Reshaping a minibinder against a Streptomyces DUF6415 protein

A phenylalanine lies next to an arginine on one helix of the target, putting a greasy ring and a positive charge side by side at the binding site. The target is a DUF6415 family natural product biosynthesis protein from Streptomyces, possibly a single domain of it. All structures and binding effects described here are computed, not measured.

Target sequence: RRVHRSDDLLLRLGLPLPRRQRREKATPMLPDDATRISDRFRRATTHLMQVVPHRVATYPTEELRLLISLGDEQPTPDQAVAHLRRFALAVLAIIDLMGDDT

Starting binder, 94 residues: SLKEKFEKLKEEFEKEIDKFEKEDDEDEKEKIKKKIDKILKEMIKLLKEMGGDSDLLDIIEEIYEKMKKKGLDAKFTFENVFGLLYGVYKSLNN

Folding the sequences together gives this model.
Amino acid sequence: RRVHRSDDLLLRLGLPLPRRQRREKATPMLPDDATRISDRFRRATTHLMQVVPHRVATYPTEELRLLISLGDEQPTPDQAVAHLRRFALAVLAIIDLMGDDT
Amino acid sequence: SLKEKFEKLKEEFEKEIDKFEKEDDEDEKEKIKKKIDKILKEMIKLLKEMGGDSDLLDIIEEIYEKMKKKGLDAKFTFENVFGLLYGVYKSLNN
Repeated sequence: RRVHRSDDLLLRLGLPLPRRQRREKATPMLPDDATRISDRFRRATTHLMQVVPHRVATYPTEELRLLISLGDEQPTPDQAVAHLRRFALAVLAIIDLMGDDT
Repeated sequence: SLKEKFEKLKEEFEKEIDKFEKEDDEDEKEKIKKKIDKILKEMIKLLKEMGGDSDLLDIIEEIYEKMKKKGLDAKFTFENVFGLLYGVYKSLNN
């Protein structure tokens, strides 16, 4: 898809970014709700970054980067379920990398 | 209403999490953990009744059970799972 490249080009040319990236258009999911969800994602990511490296054979760089990226995203209401699914699947993938502690 | 039921579960969750943090007795902490477990599972069931994405809710429940099996911190487990469920709830009401 071309959306990301178009945004980069607009930045390089000094043109205004699409509303979502630069302009303060409130997401329909209300700013306070989006902030609370993002804060929870960041806390979860921070905790996993402290625990996971000690319980895996190989440092899961891409998986942790994905969690960080998802915590920084602010989805619209139409994208909220897909965003939650992406974060939930990323968390599950990291949990599956850890050895059992039983 | 179903929304009112979820808001009541959320209040109960918040109260039990606060009790869990403040409790020093291991037997009492275990009772609180079982109550929180029940609340979270009732939230999952209720969100499915409200039309929440059943596959996503199954993924969240799998996360919950695996976090417990892997021995992750109990408070972290409860709050992470609640955060995901709350996200589903808000997506249904916005």

The binder meets the target mainly through its third and fourth helices. Each round alters the current lead, which is the best design so far. Substitutions always refer to the binder.

Round 1 tries K90Y in helix 4, where the lysine forms a salt bridge with target D33. The substitution is predicted to improve binding and is kept. The tyrosine rests against target D33 and I37, suggesting that covering nonpolar surface is worth more here than the ion pair.

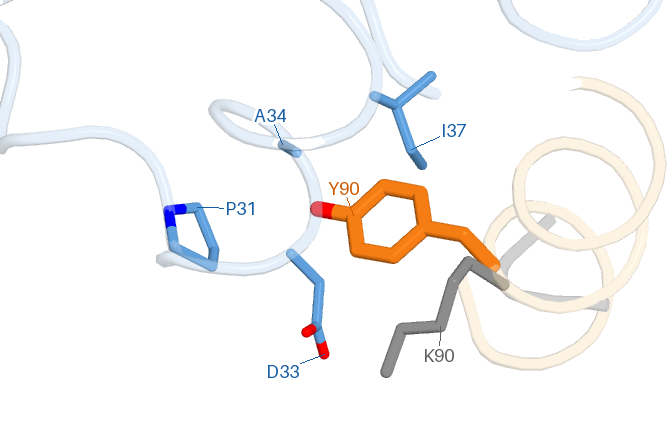
K90Y near target P31, D33, A34 and I37, with the old side chain gray, the new one orange and target residues blue. Each close-up shows one of several predicted models, with close polar atoms joined by dashes; the description keeps to bonds found in a majority of the models.

Round 2 makes N80I, replacing an asparagine that only grazes target A44. Predicted affinity rises, and I80 joins the current lead. It packs against A44, whose methyl group probably suits a hydrocarbon better than an amide. Binder E79 also gains a salt bridge to target R40.

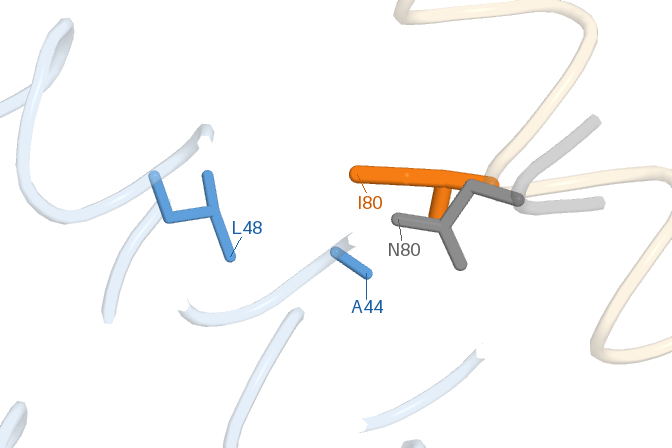
N80I with target A44 and L48.

Round 3 tests L84F, where the leucine contacts target F41, F87 and A88. Predicted binding holds steady, so the leucine stays. The ring additionally reaches target L84 and V91, but this wider contact brings no evident gain.

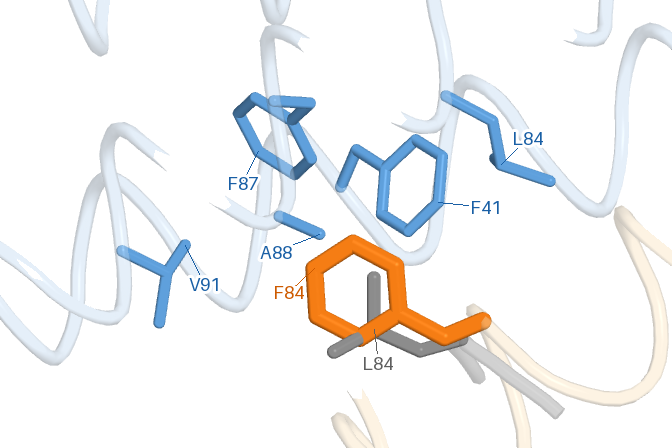
L84F among target F41, L84, F87, A88 and V91.

In round 4, I59V shortens a helix 3 side chain lying against target A88 and L89. Predicted affinity is essentially unchanged, and I59 remains. Valine touches the same residues, so the extra carbon appears dispensable.

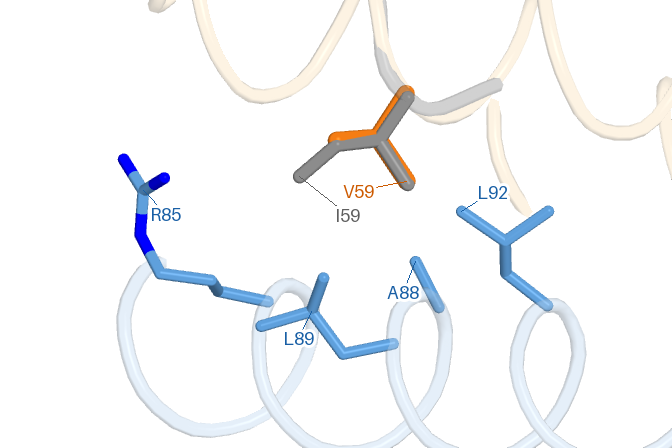
I59V with target R85, A88, L89 and L92.

Round 5 introduces G87Q at a helix 4 glycine that scarcely reaches target I37 and L84. Predicted affinity rises sharply, and this becomes the current lead. The glutamine packs on target L84, and in helix 1, binder K10 and E14 form salt bridges with target D33 and R36, though some packing elsewhere is lost. Filling the gap and steadying the helix may both help the binder settle onto the target.

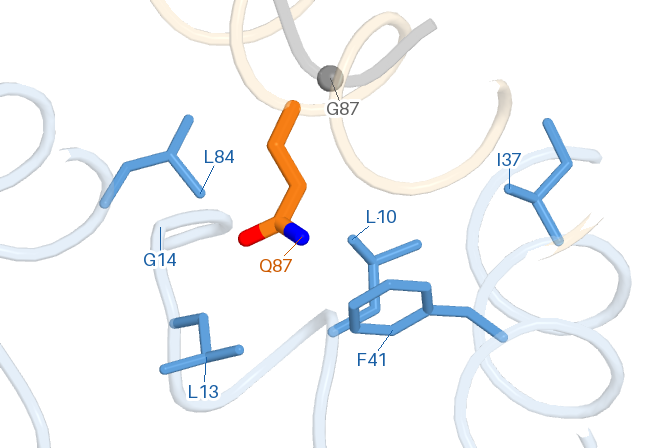
G87Q with target residues including I37, F41 and L84.

Round 6 combines I63K, G71Q, F76M and Q87W. Beforehand, I63 packs on target A88, V91, L92 and I95, G71 brushes D101, F76 contacts A44 and H47, and Q87 meets target L84. The set is predicted to impair binding severely and is discarded. The binder shifts, losing its salt bridges to target D33 and R36. K63 pairs with target D96 but leaves most of its hydrophobic patch, while W87 reaches target F41, L84, R85 and A88. The added charge or bulk could be responsible, but neither is tested alone.

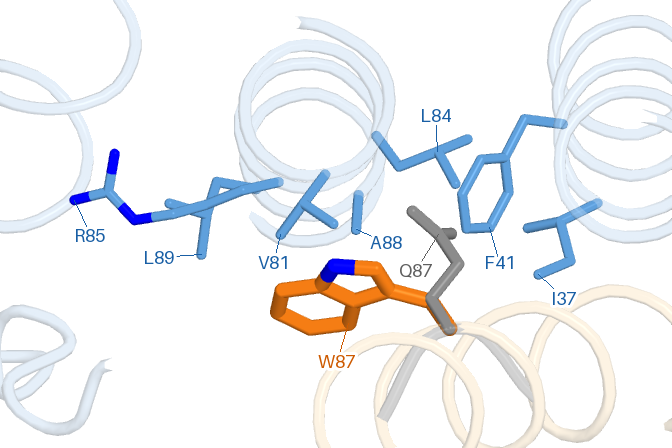
Q87W with target residues including F41, L84, R85 and A88, the old binder laid onto the new pose.

Round 7 tries I80P, where the isoleucine now touches target A44, T45 and L48. Predicted affinity falls, so I80 stays. Proline keeps only the A44 contact and, lacking a backbone amide hydrogen, probably strains helix 4.

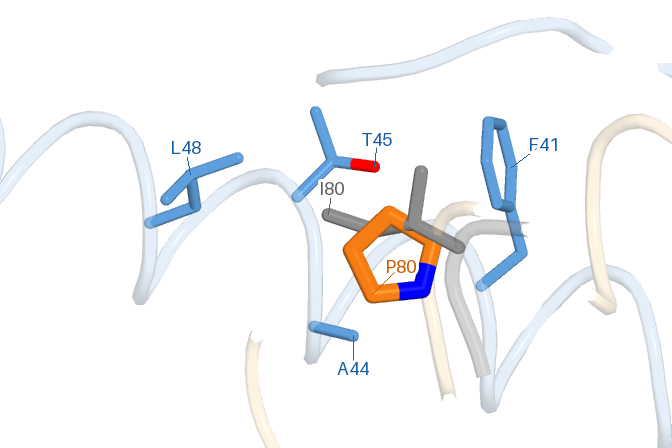
I80P with target F41, A44, T45 and L48.

Round 8 brings together K10R, F76L, I80V and L84F. On the target, K10 pairs with D33, F76 touches A44 and H47, I80 covers A44, T45 and L48, and the binder's L84 meets F41 and F87. Together they are predicted to improve binding, and all are carried forward. R10 keeps the salt bridge and adds packing on target I37, L76 reaches L48, and V80 retains only A44. F84 spreads onto target L84, A88 and V91. Since L84F alone made no clear difference earlier, the gain may come from the other substitutions or from how they fit together.

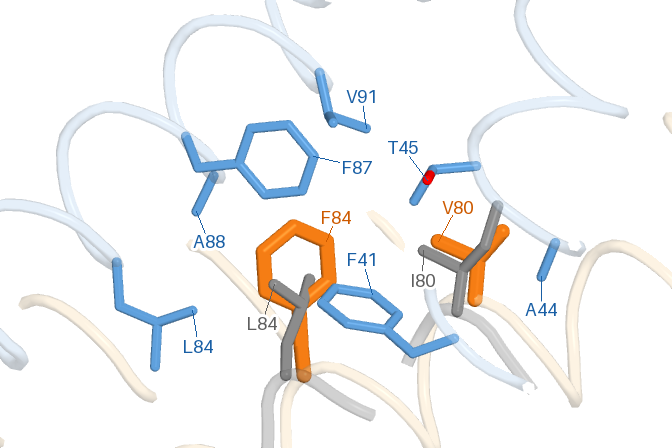
L84F and I80V with target residues including F41, A44, F87 and V91.

Round 9 tests L56W, M67L, K70R and Y86F. L56 lies on target L84 and R85, M67 on I95, and Y86 on A34 and I37. K70 hydrogen bonds with target R55 and M98 and forms a salt bridge with D100. Predicted affinity drops steeply, and the current lead stands. W56 and L67 keep their predecessors' partners, F86 loses target A34, and R70 adds a salt bridge to D96. Binder D53 and L72 lose some packing, but the contacts do not explain so large a drop.

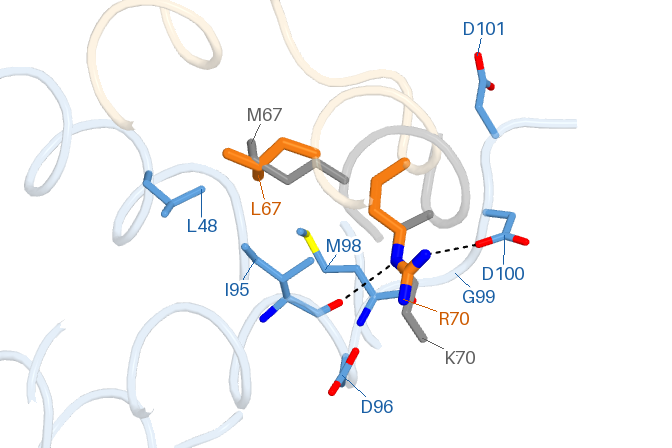
K70R and M67L with target residues including I95, D96, M98 and D100.

Round 10 reverses a charge with D55K, at an aspartate on the fringe of target R85. The predicted effect is negligible, and D55 stays. The lysine is just as marginal a contact, which may be why its charge matters little.

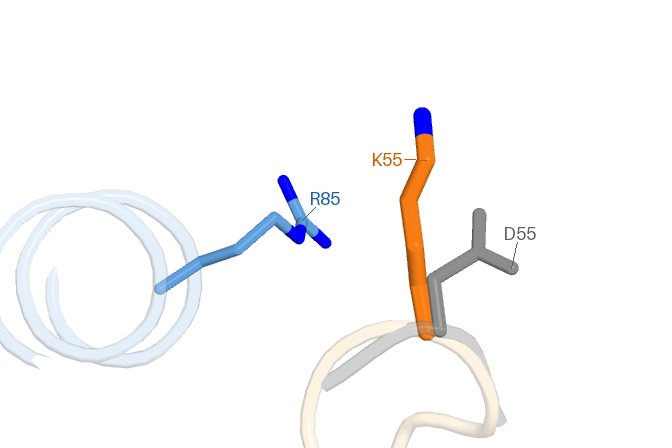
D55K beside target R85.

Round 11 makes I17D in helix 1, where the isoleucine makes only glancing contact with target R40. Predicted affinity stays level, and the substitution is dropped. The aspartate does form a salt bridge with R40, but binder D18 and E79 already serve that arginine, so another partner may add little.

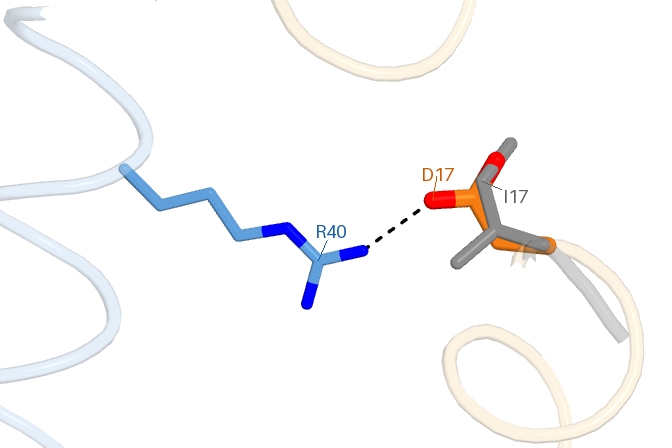
I17D beside target R40.

Round 12 combines D18E, K70E, Y86E and Y90N. D18 pairs with target R40 and K70 with D100, while Y86 covers target A34 and I37 and Y90 now covers L30 and A34. This combination is predicted to impair binding and is set aside. E18 finds no stable partner, E70 loses the D100 salt bridge, E86 keeps only I37, and N90 hardly reaches the target. Binder R10 also loses target D33 and I37. Lost charge pairing and lost aromatic cover plausibly both contribute.

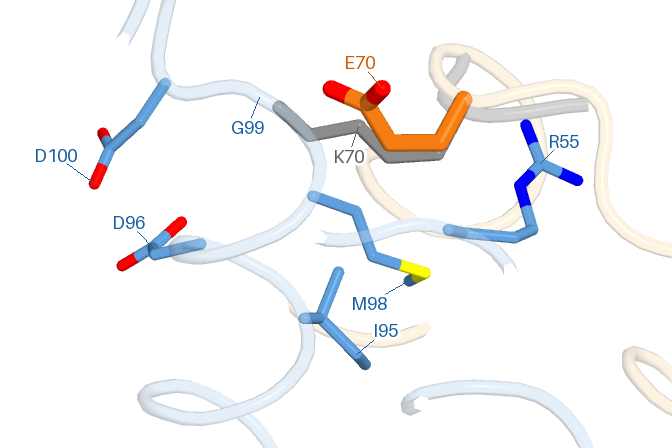
K70E with target residues including R55, D96, M98 and D100.

In round 13, E62H replaces a glutamate resting on target L92. Binding is predicted to be much the same, so E62 remains. Histidine rests on the same leucine, apparently with no advantage.

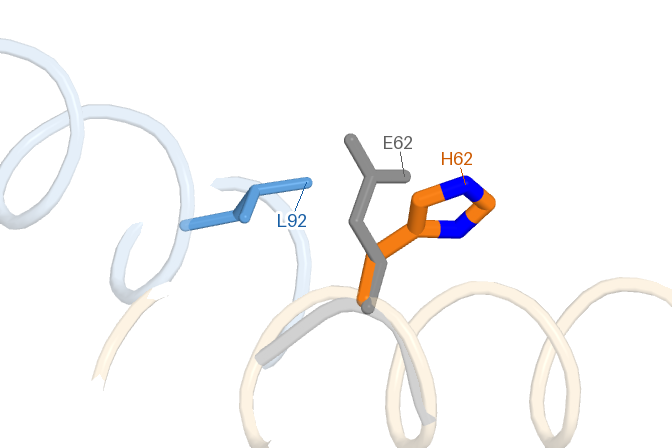
E62H beside target L92.

Round 14 tries Y86F alone, removing the hydroxyl from the ring that covers target A34 and I37. Predicted affinity hardly moves, and the tyrosine stays. Phenylalanine keeps both contacts and adds target M29. The hydroxyl seems unnecessary, and this substitution alone is unlikely to explain round 9.

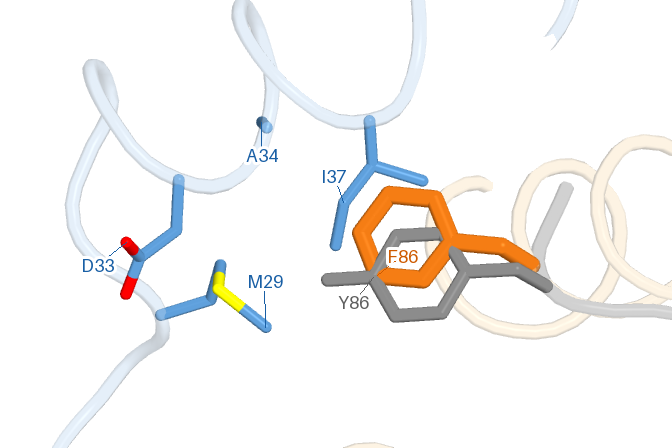
Y86F with target M29, D33, A34 and I37.

Round 15 tests E62W, M67A, L76A and Q87E. On the target, E62 touches L92, M67 touches I95, L76 spans A44, H47 and L48, and Q87 meets F41 and L84. Predicted affinity falls, and none is kept. W62 and E87 retain their partners, but A67 nearly loses I95 and A76 loses A44. Thinner hydrophobic packing is a likely cause, though placing a charge against target F41 could also cost something.

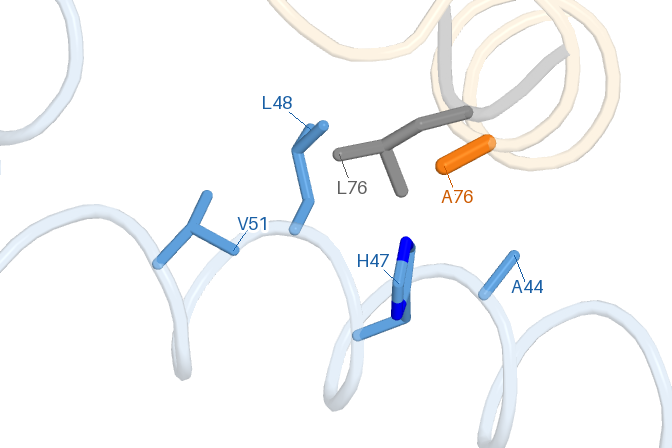
L76A with target A44, H47, L48 and V51.

Round 16 makes E62K, again at the glutamate on target L92. No appreciable change in binding is predicted, and E62 is retained. Lysine packs on L92 too, suggesting that this contact depends little on charge.

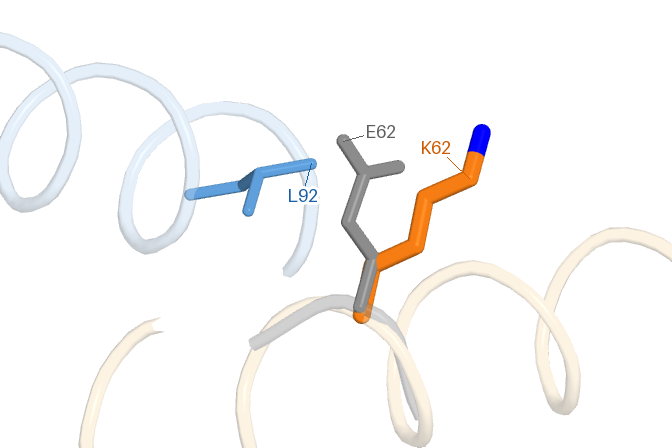
E62K beside target L92.

The best design overall is the one from round 8, carrying K10R, F76L, I80V, L84F, G87Q and K90Y. Its interface is modelled with confidence, and its predicted binding is far better than that of the starting binder.

Final sequence: SLKEKFEKLREEFEKEIDKFEKEDDEDEKEKIKKKIDKILKEMIKLLKEMGGDSDLLDIIEEIYEKMKKKGLDAKLTFEVVFGFLYQVYYSLNN

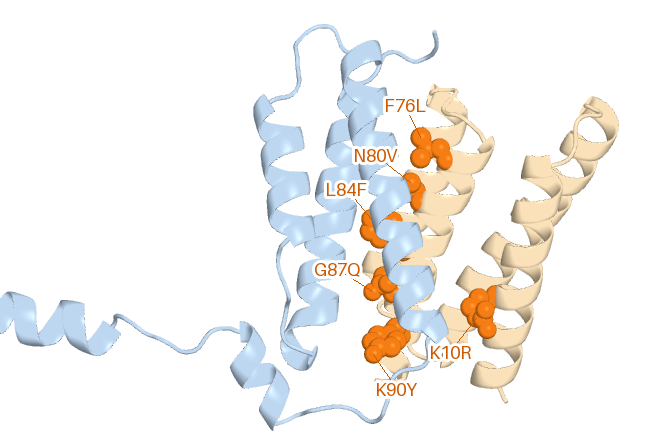
The final complex, with the target pale blue, the binder pale orange and side chains that differ from the start as orange spheres.

For this target, the predictions favor a hydrophobic center bordered by matched charges. On binder helix 4, they favor aliphatic side chains at 76 and 80 against target A44 and its neighbors, leucine or phenylalanine at 84 against F41 and F87, and aromatic rings at 86 and 90 over the stretch from L30 to I37. Glutamine in place of glycine at 87 gives the largest predicted gain from a single substitution. On helix 3, nonpolar residues at 56, 59, 63 and 67 cover the target from L84 to I95. At the edges, the favored design sets binder R10, K66 and K70 against target D33, D96 and D100, and acidic residues against R36 and R40.

The predictions argue against proline at binder position 80. Less firmly, because these were tried only in combination, they disfavor a charge at 63, an acid at 70, tryptophan at 56 or 87, alanine at 67 or 76, and polar replacements for the rings at 86 and 90. Binder positions 17, 55 and 62 tolerate the single substitutions tried but offer no predicted gain.